Researcher: The target is a DUF6140 family protein from Bacteroidales, possibly one domain of it: MAQFSVKLKNSFNHKGIRFEKGMGVELLSNQTSAPNLLSAGKQEIVNAFHRKYGVTLESIHISNNYLEVVKL

The starting antibody Fv, numbered sequentially along each chain, is: VH: QVQLQQSGAELVKPGASVKISCKASGVTSTKYFMNWVKQRPGKGLEWIGQIFIGYGDTNYNGKFKGKATLTADKSSSTAYMQLSSLSSEDSAVYFCARTPLIITDPSTGYWGQGTSVTVSS VL: DIQMTQTTSSLSASLGDRVTISCRASQDINNQLNWYQQKPDGTVKLLIYYASKLQSGVPSRFSGSGSGTDYSLTISNLEQEDIATYFCQQDYISPRTFGGGTKLEIK

The two are predicted to dock like this:
Amino acid sequence: MAQFSVKLKNSFNHKGIRFEKGMGVELLSNQTSAPNLLSAGKQEIVNAFHRKYGVTLESIHISNNYLEVVKL
Amino acid sequence: QVQLQQSGAELVKPGASVKISCKASGVTSTKYFMNWVKQRPGKGLEWIGQIFIGYGDTNYNGKFKGKATLTADKSSSTAYMQLSSLSSEDSAVYFCARTPLIITDPSTGYWGQGTSVTVSS
Amino acid sequence: DIQMTQTTSSLSASLGDRVTISCRASQDINNQLNWYQQKPDGTVKLLIYYASKLQSGVPSRFSGSGSGTDYSLTISNLEQEDIATYFCQQDYISPRTFGGGTKLEIK
Repeated sequence: MAQFSVKLKNSFNHKGIRFEKGMGVELLSNQTSAPNLLSAGKQEIVNAFHRKYGVTLESIHISNNYLEVVKL
Repeated sequence: QVQLQQSGAELVKPGASVKISCKASGVTSTKYFMNWVKQRPGKGLEWIGQIFIGYGDTNYNGKFKGKATLTADKSSSTAYMQLSSLSSEDSAVYFCARTPLIITDPSTGYWGQGTSVTVSS
Repeated sequence: DIQMTQTTSSLSASLGDRVTISCRASQDINNQLNWYQQKPDGTVKLLIYYASKLQSGVPSRFSGSGSGTDYSLTISNLEQEDIATYFCQQDYISPRTFGGGTKLEIK
């Protein structure tokens, strides 16, 4: 498994939920690269944000445009 | 009922630092942002930055990087702001304001009473 | 940074009047605009969020409207307790920015 840091690049509001620049998670994944995590690992990112913040980050925001992903 | 109680007024000398507090009561969760806002007499409001109480994530207005440092103690639901290298331009009332992540949350929009900081020349 | 402009810095009106306070953003903020009331004692509360949604516990005589760059707060049936300064604030991107405020006085 690999460890990743996943952080929001910008603030935005979506469906009544406030997402703020600097919100982020660290997670373990079977994915071995940042691009693979953002494509095949989207649900892992969603679950990690929900565990930490109690809100749902939707898949339309799980991309390089919204997230900075760093393999640790 | 949510209440935000800020620490008392501060009279400080130029070059010093000050740390003011904002304690939340009536909250059931640490999953929210505490914001800090500056108001000089007769001036508008300036957003300083925010901290996520539960995990300490911060986001600063670039104008206040190096001036303000935000910290939190989630066990006591208390946020802190330290202002460093004080000058007369830092004399202001400072507010904390709680922002939950869900915009329709009825606890949205609670502000502290303000803390006056006066930097004597 | 997004500049927020309230061109009217003060406003006098009579009890029972309808008043409108304007706010302009320097760019489209996608309705992510809040209105705050600051009473003379310095206390601040949120009135309107997302341009037009009334915060819980706020009287229905307050309403918000607008889109894009142009927004308004309307107070109908003006009451004595409405003496305050009203600020708009964009909640769209960091850093959050406020308008300069509009002080409302009852004559």

Modeller: Every structure and outcome here is computed, and none has been measured.

Researcher: Hypothetically, would heavy L101E + I102H weaken or strengthen this antibody's hold on the target?

Modeller: It is predicted to weaken it greatly, so the starting design stays. In CDR-H3, heavy L101 pairs backbones with target R18 and rests against target Y53 and V55, while heavy I102 is peripheral. The variant has no reliable pose, but a charge plausibly suits that hydrophobic patch poorly.

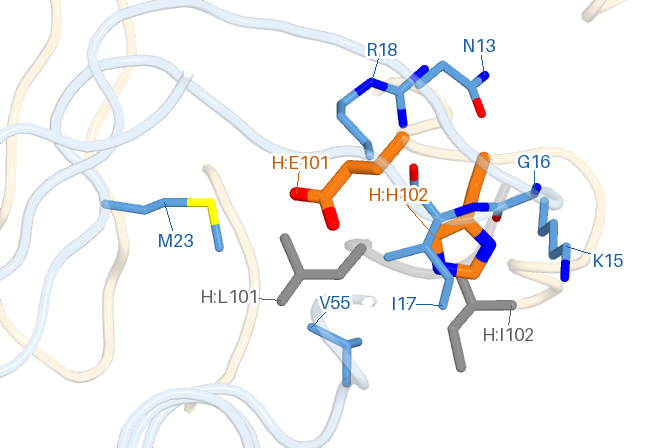
Heavy L101E + I102H overlaid on the earlier pose near target G16, R18 and V55, with old side chains gray, new ones orange and target residues blue. The close-ups each come from a single predicted structure, whose polar contacts are dashed; a bond that most other predictions lack is treated as absent in the text.

Researcher: Does heavy D57Y + light Y50H improve, impair or maintain binding?

Modeller: It likely impairs it severely. Heavy D57 in CDR-H2 forms a salt bridge with target K52 and a hydrogen bond with target Y53; light Y50 has no lasting contact. No dependable pose emerges, perhaps because tyrosine cannot supply the acid's charge.

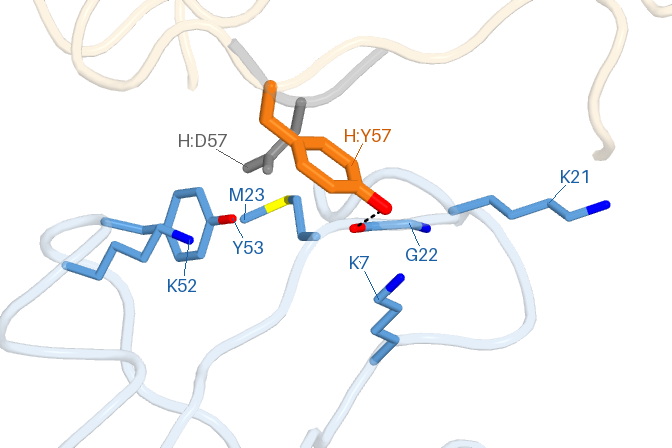
Heavy D57Y near target K52 and Y53.

Researcher: Is binding lower or higher after heavy F33R + light S94D?

Modeller: Much lower in the prediction. Heavy F33 in CDR-H1 lies against target E20 and M23, while light S94 grazes target S11. The new pose is uncertain, though arginine would trade a flat hydrophobic surface for a charge near target R18.

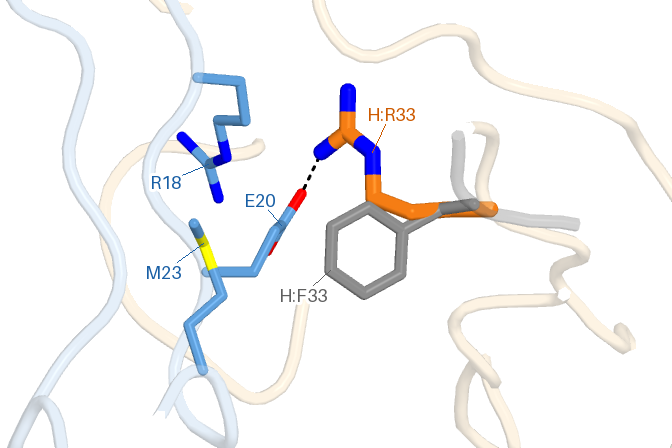
Heavy F33R near target R18, E20 and M23.

Researcher: How would you categorise heavy Y55N + I102Y?

Modeller: As strongly affinity-reducing, by computation. Heavy Y55 leans on target K52, and heavy I102 skims target G16 and V55. Asparagine offers less packing surface and tyrosine needs more room, but without a trustworthy pose the cause stays open.

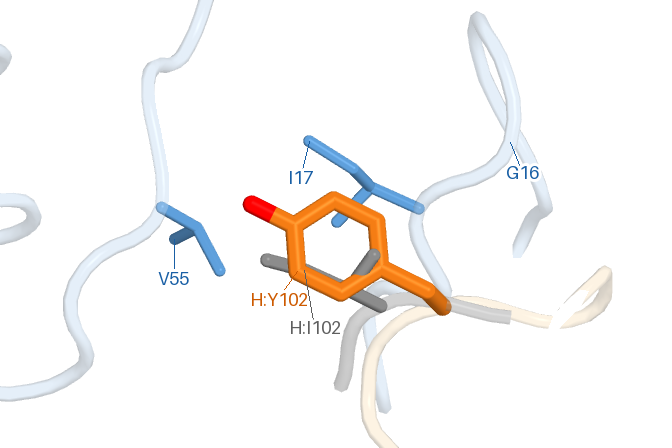
Heavy I102Y near target G16, I17 and V55.

Researcher: Would light Q32E + S94G bind better or worse than the best design so far?

Modeller: Better, as modelled, and both mutations are carried forward. Light E32 in CDR-L1 retains the contacts with target N13 and adds a salt bridge to target R18, while light G94 gives up a faint touch on target S11. Heavy Q50 gains a hydrogen bond to target E20, though heavy T99 and I103 stop packing against target R18. The charge pairing may help, but neither mutation is tested alone.

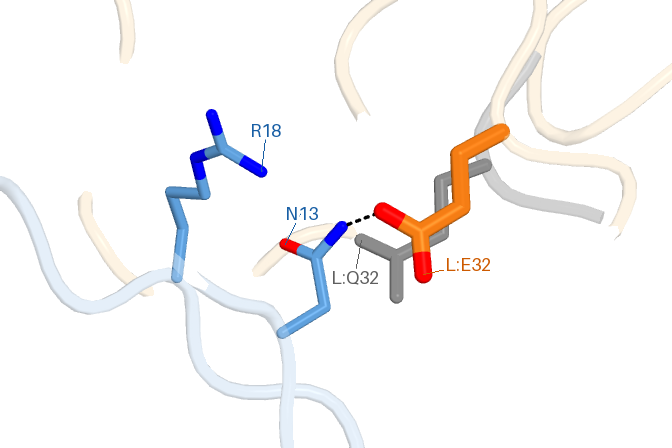
Light Q32E beside target N13 and R18.

Researcher: True or false: heavy F33T + F52Y + Y55F binds less tightly than the best design so far.

Modeller: True, far less tightly in the prediction. These three rings cover target E20 and M23, Y53, and K52, respectively. Threonine is the biggest chemical departure, but no credible pose remains to show which mutation matters.

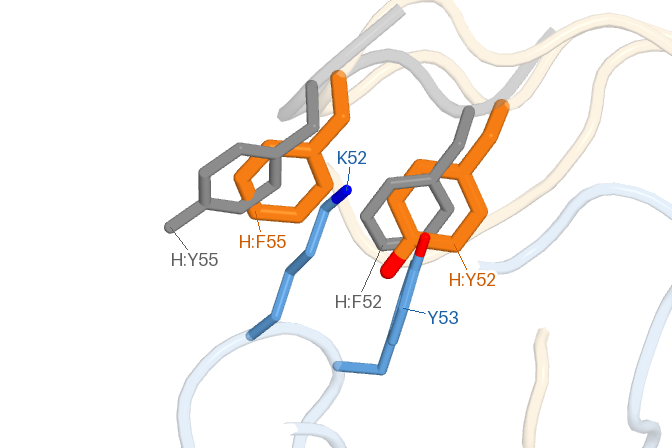
Heavy Y55F + F52Y near target K52 and Y53.

Researcher: What would heavy Y55V + light D91K + Y92F do to binding?

Modeller: Make it far worse, the prediction says. Heavy V55 still meets target K52, and light 92 stays marginal. Light K91 in CDR-L3 keeps a backbone hydrogen bond with target R18 but loses the salt bridge. Putting a positive charge beside that arginine is a likely cost.

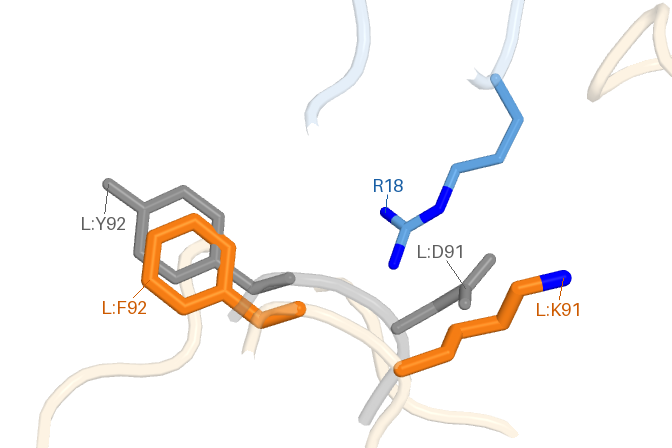
Light D91K + Y92F beside target R18.

Researcher: What is your estimate for heavy Q50L + light E32Q + Y92E?

Modeller: It likely improves binding, and becomes the best design so far. Heavy L50 packs against target E20 without glutamine's hydrogen bond. Restored light Q32 hydrogen-bonds to target N13 but drops the bridge to target R18, and light E92 only brushes target S11.

Elsewhere, heavy K31 and Y55 gain hydrogen bonds to the backbone of target Y53 and K52, respectively, and heavy D57 settles against target M23. Better seating of the heavy chain may explain the gain, with no single mutation earning the credit.

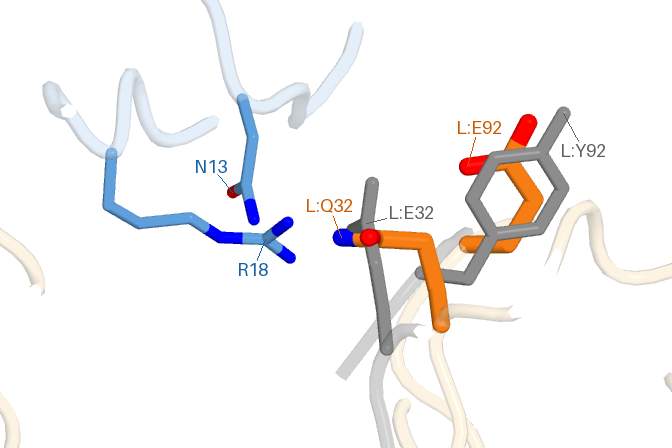
Light E32Q + Y92E near target N13 and R18.

Researcher: Does binding rise or fall with heavy F52N + Y55D + D57N?

Modeller: It is predicted to fall sharply. Heavy D55 takes over the bonds to target K52 and Y53, while heavy N57 turns to the backbone of target K21 and G22. Heavy N52 hardly reaches target Y53, where phenylalanine packs. The new polar contacts apparently cannot replace two aromatic rings.

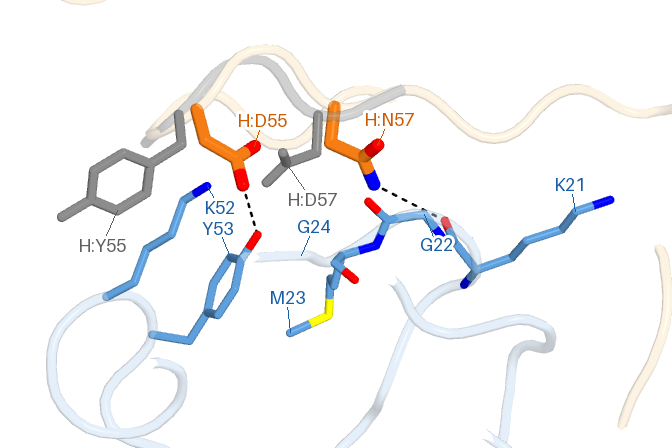
Heavy D57N + Y55D near target K21, G22, K52 and Y53.

Researcher: Is heavy D57N + T58L affinity-enhancing, affinity-reducing or neutral?

Modeller: Affinity-reducing, as computed. Heavy N57 keeps contact with target M23 and Y53 and adds a hydrogen bond to the backbone of target G22, but the salt bridge to target K52 disappears. Heavy 58 remains peripheral, so the missing charge is the likelier cause.

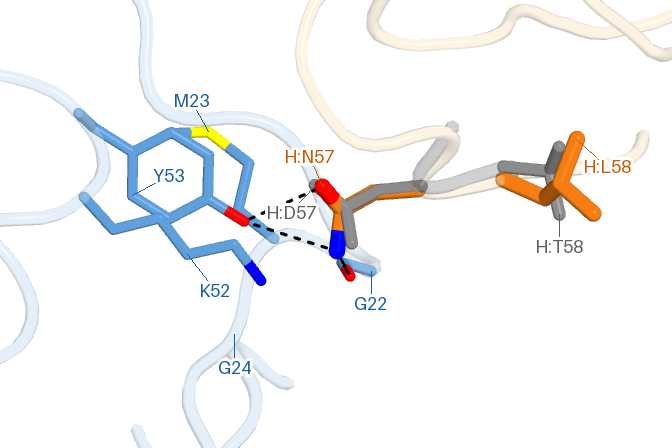
Heavy D57N + T58L near target G22, M23, K52 and Y53.

Researcher: How does heavy Y55D + P100W compare with the best design so far?

Modeller: Its predicted binding is much worse. Heavy D55 swaps a hydrogen bond to the backbone of target K52 for a salt bridge, while heavy D57 loses target M23 and Y53. Heavy W100 finds no stable contact where proline grazes target R18. Removing proline may also unsettle CDR-H3.

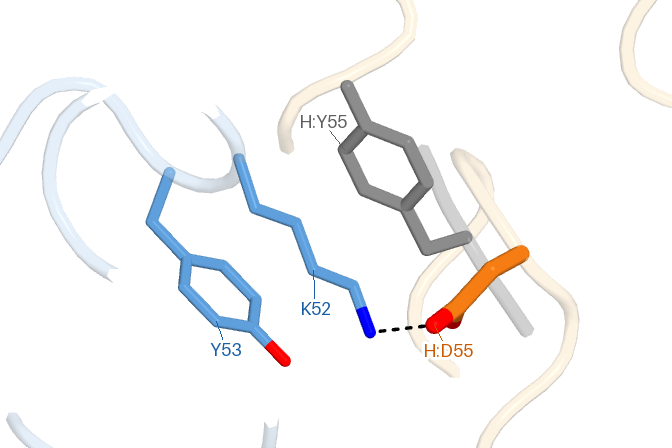
Heavy Y55D beside target K52 and Y53.

Researcher: True or false: heavy K31I + L50Q + Y55H weakens binding.

Modeller: True, and the modelled loss is large. Heavy I31 and H55 still pack against target Y53 and K52, but both hydrogen bonds to that backbone vanish. Heavy Q50 regains its bond to target E20, seemingly too little compensation, and CDR-H3 loses some packing on target I17 and R18.

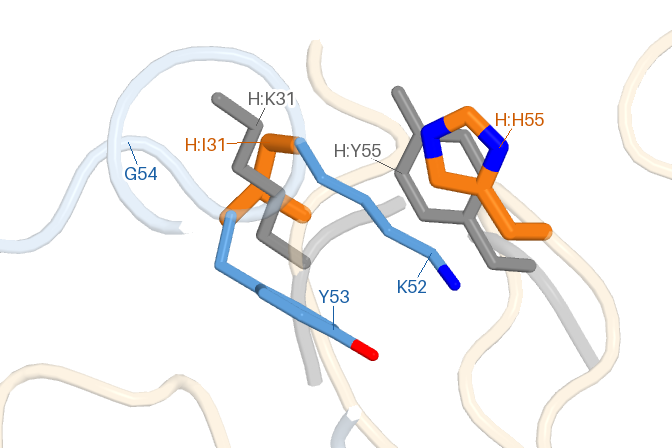
Heavy K31I + Y55H near target K52, Y53 and G54.

Researcher: Would heavy L101Y + light R96D help or hurt?

Modeller: It is expected to hurt. Heavy Y101 keeps target I17 and R18, but trades packing on target V55 for a hydrogen bond to the backbone of target Y53. Light D96 removes a like charge near target R18, yet forfeits the salt bridge to target E20 and finds no replacement. Either loss could outweigh the relief.

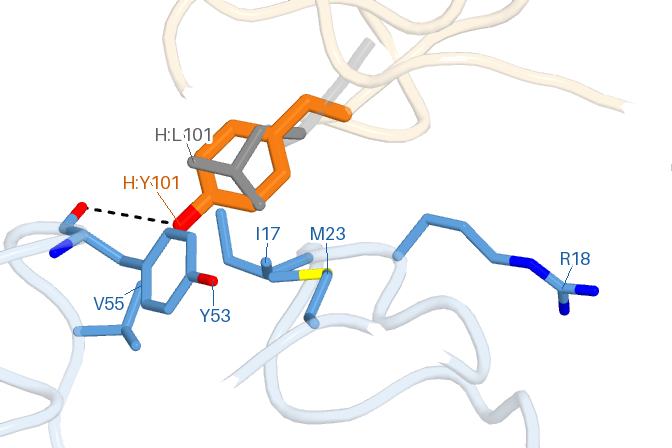
Heavy L101Y near target I17, R18, Y53 and V55.

Researcher: What effect do you estimate for heavy L101H + I103F + light Q32L?

Modeller: It likely impairs binding greatly. The backbone pairing with target G16 and R18 survives, but heavy H101 loses target I17 and V55, and heavy F103 loses packing on target N13, I17 and R18. Light L32 touches target N13 without hydrogen bonding. Branched aliphatic side chains seem to fit this strand better than rings.

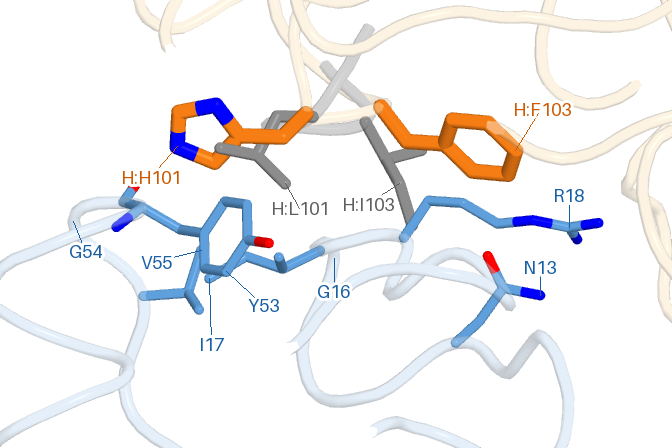
Heavy L101H + I103F near target N13, G16, I17, R18 and V55.

Researcher: Is binding lower or higher with heavy F52L + Y55K + L101S?

Modeller: Far lower, as modelled. Heavy L52 still contacts target Y53, and heavy K55 retains the hydrogen bond to the backbone of target K52, though it brings a like charge. Heavy S101 keeps its backbone pairing but loses target I17 and V55, again suggesting that hydrophobic packing matters there.

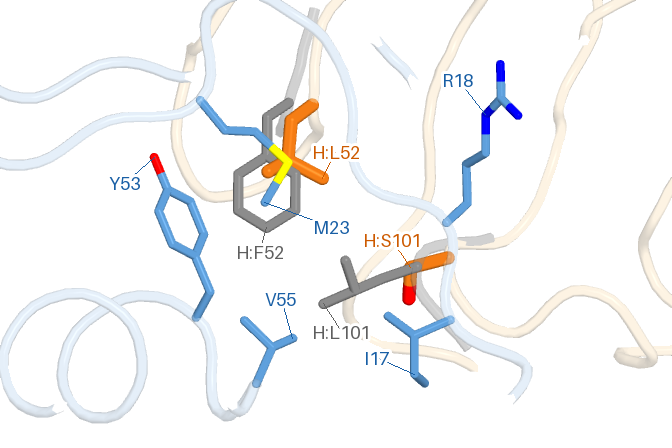
Heavy L101S + F52L near target I17, R18, Y53 and V55.

Researcher: Which category fits heavy T58A + light Q32N + D91Q?

Modeller: Predicted affinity-reducing. The shorter light N32 loses the hydrogen bond to target N13. Light Q91 keeps its backbone bond with target R18 but lacks aspartate's packing and charge. Heavy 58 is marginal either way, so the light mutations look more responsible.

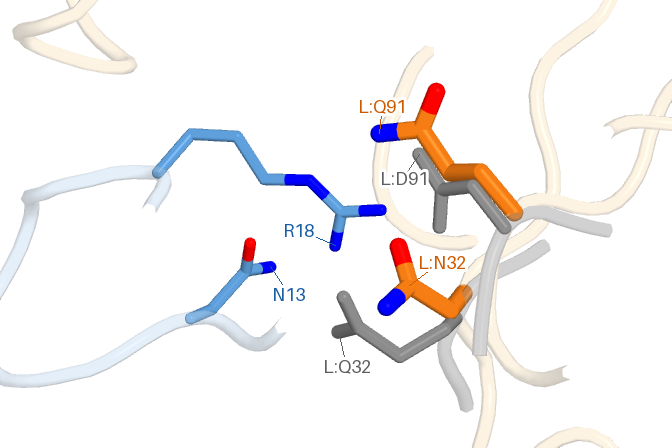
Light D91Q + Q32N beside target N13 and R18.

Researcher: Would heavy Y55F + light E92F bind better or worse than the best design so far?

Modeller: Worse, by prediction. Heavy F55 packs against target K52 and Y53 but loses tyrosine's hydrogen bond to the target backbone. Light F92 stays at the rim, and target R18 exchanges light D91 for heavy-chain contacts. The added packing apparently does not repay those losses.

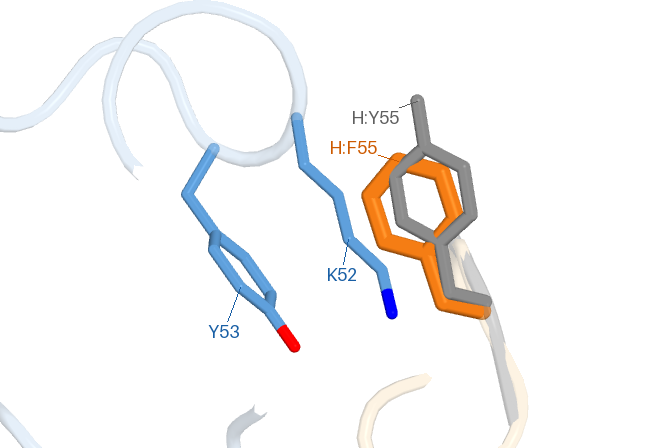
Heavy Y55F beside target K52 and Y53.

Researcher: True or false: heavy F33W + L101Y binds less tightly than the best design so far.

Modeller: True, by a wide computed margin. Heavy W33 still covers target E20 and M23, while heavy Y101 keeps target V55 and shifts from target I17 to M23. Heavy K31 and Y55 lose their hydrogen bonds to the backbone of target Y53 and K52, suggesting that the larger rings displace neighbouring loops.

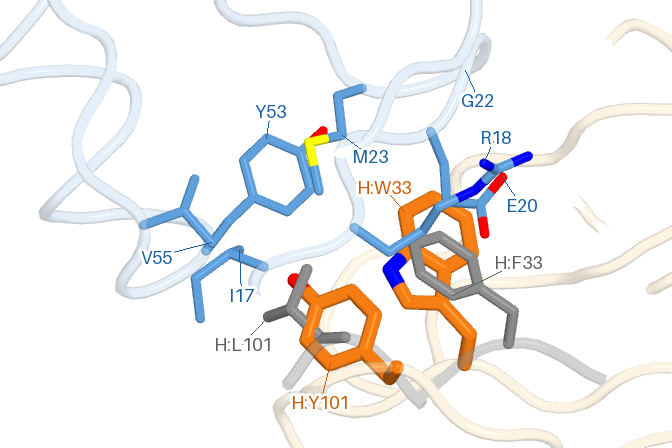
Heavy L101Y + F33W near target I17, E20, M23 and V55.

Researcher: Which design is best overall?

Modeller: The one from step eight, which differs from the start by heavy Q50L + light Y92E + S94G. It has a confidently modelled interface and far better predicted binding: VH: QVQLQQSGAELVKPGASVKISCKASGVTSTKYFMNWVKQRPGKGLEWIGLIFIGYGDTNYNGKFKGKATLTADKSSSTAYMQLSSLSSEDSAVYFCARTPLIITDPSTGYWGQGTSVTVSS VL: DIQMTQTTSSLSASLGDRVTISCRASQDINNQLNWYQQKPDGTVKLLIYYASKLQSGVPSRFSGSGSGTDYSLTISNLEQEDIATYFCQQDEIGPRTFGGGTKLEIK

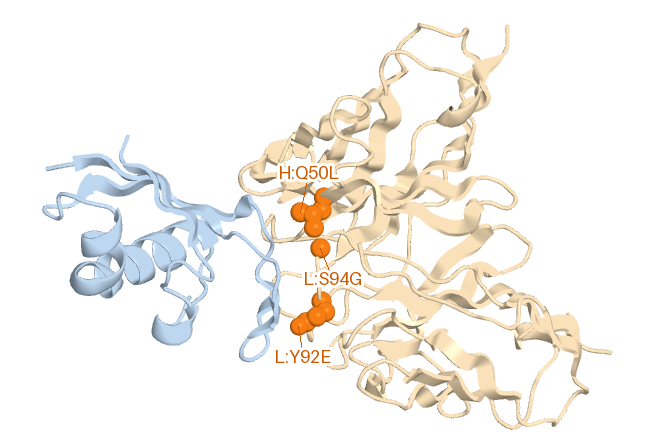
The final complex, with the target pale blue, the binder pale orange and side chains that differ from the start as orange spheres.

Researcher: What does this target want from a binder?

Modeller: The predictions favor branched hydrophobic side chains at heavy 101 and 103, packing around target I17 and V55 while their backbones pair with target R18 and G16. Around target K52 and Y53, they favor heavy F52 for packing, heavy K31 and Y55 for hydrogen bonds to the backbone, and an acid at heavy 57. Heavy F33 and L50 supply nonpolar cover around target E20 and M23. The light chain contributes polar partners: light Q32 for target N13, light D91 for target R18 and light R96 for target E20.

Because the mutations come in groups, these preferences are inferences. They argue against polar or bulkier replacements for heavy L101, a positive charge at light 91, neutralising heavy D57, and giving up aromatic packing for extra polar contacts.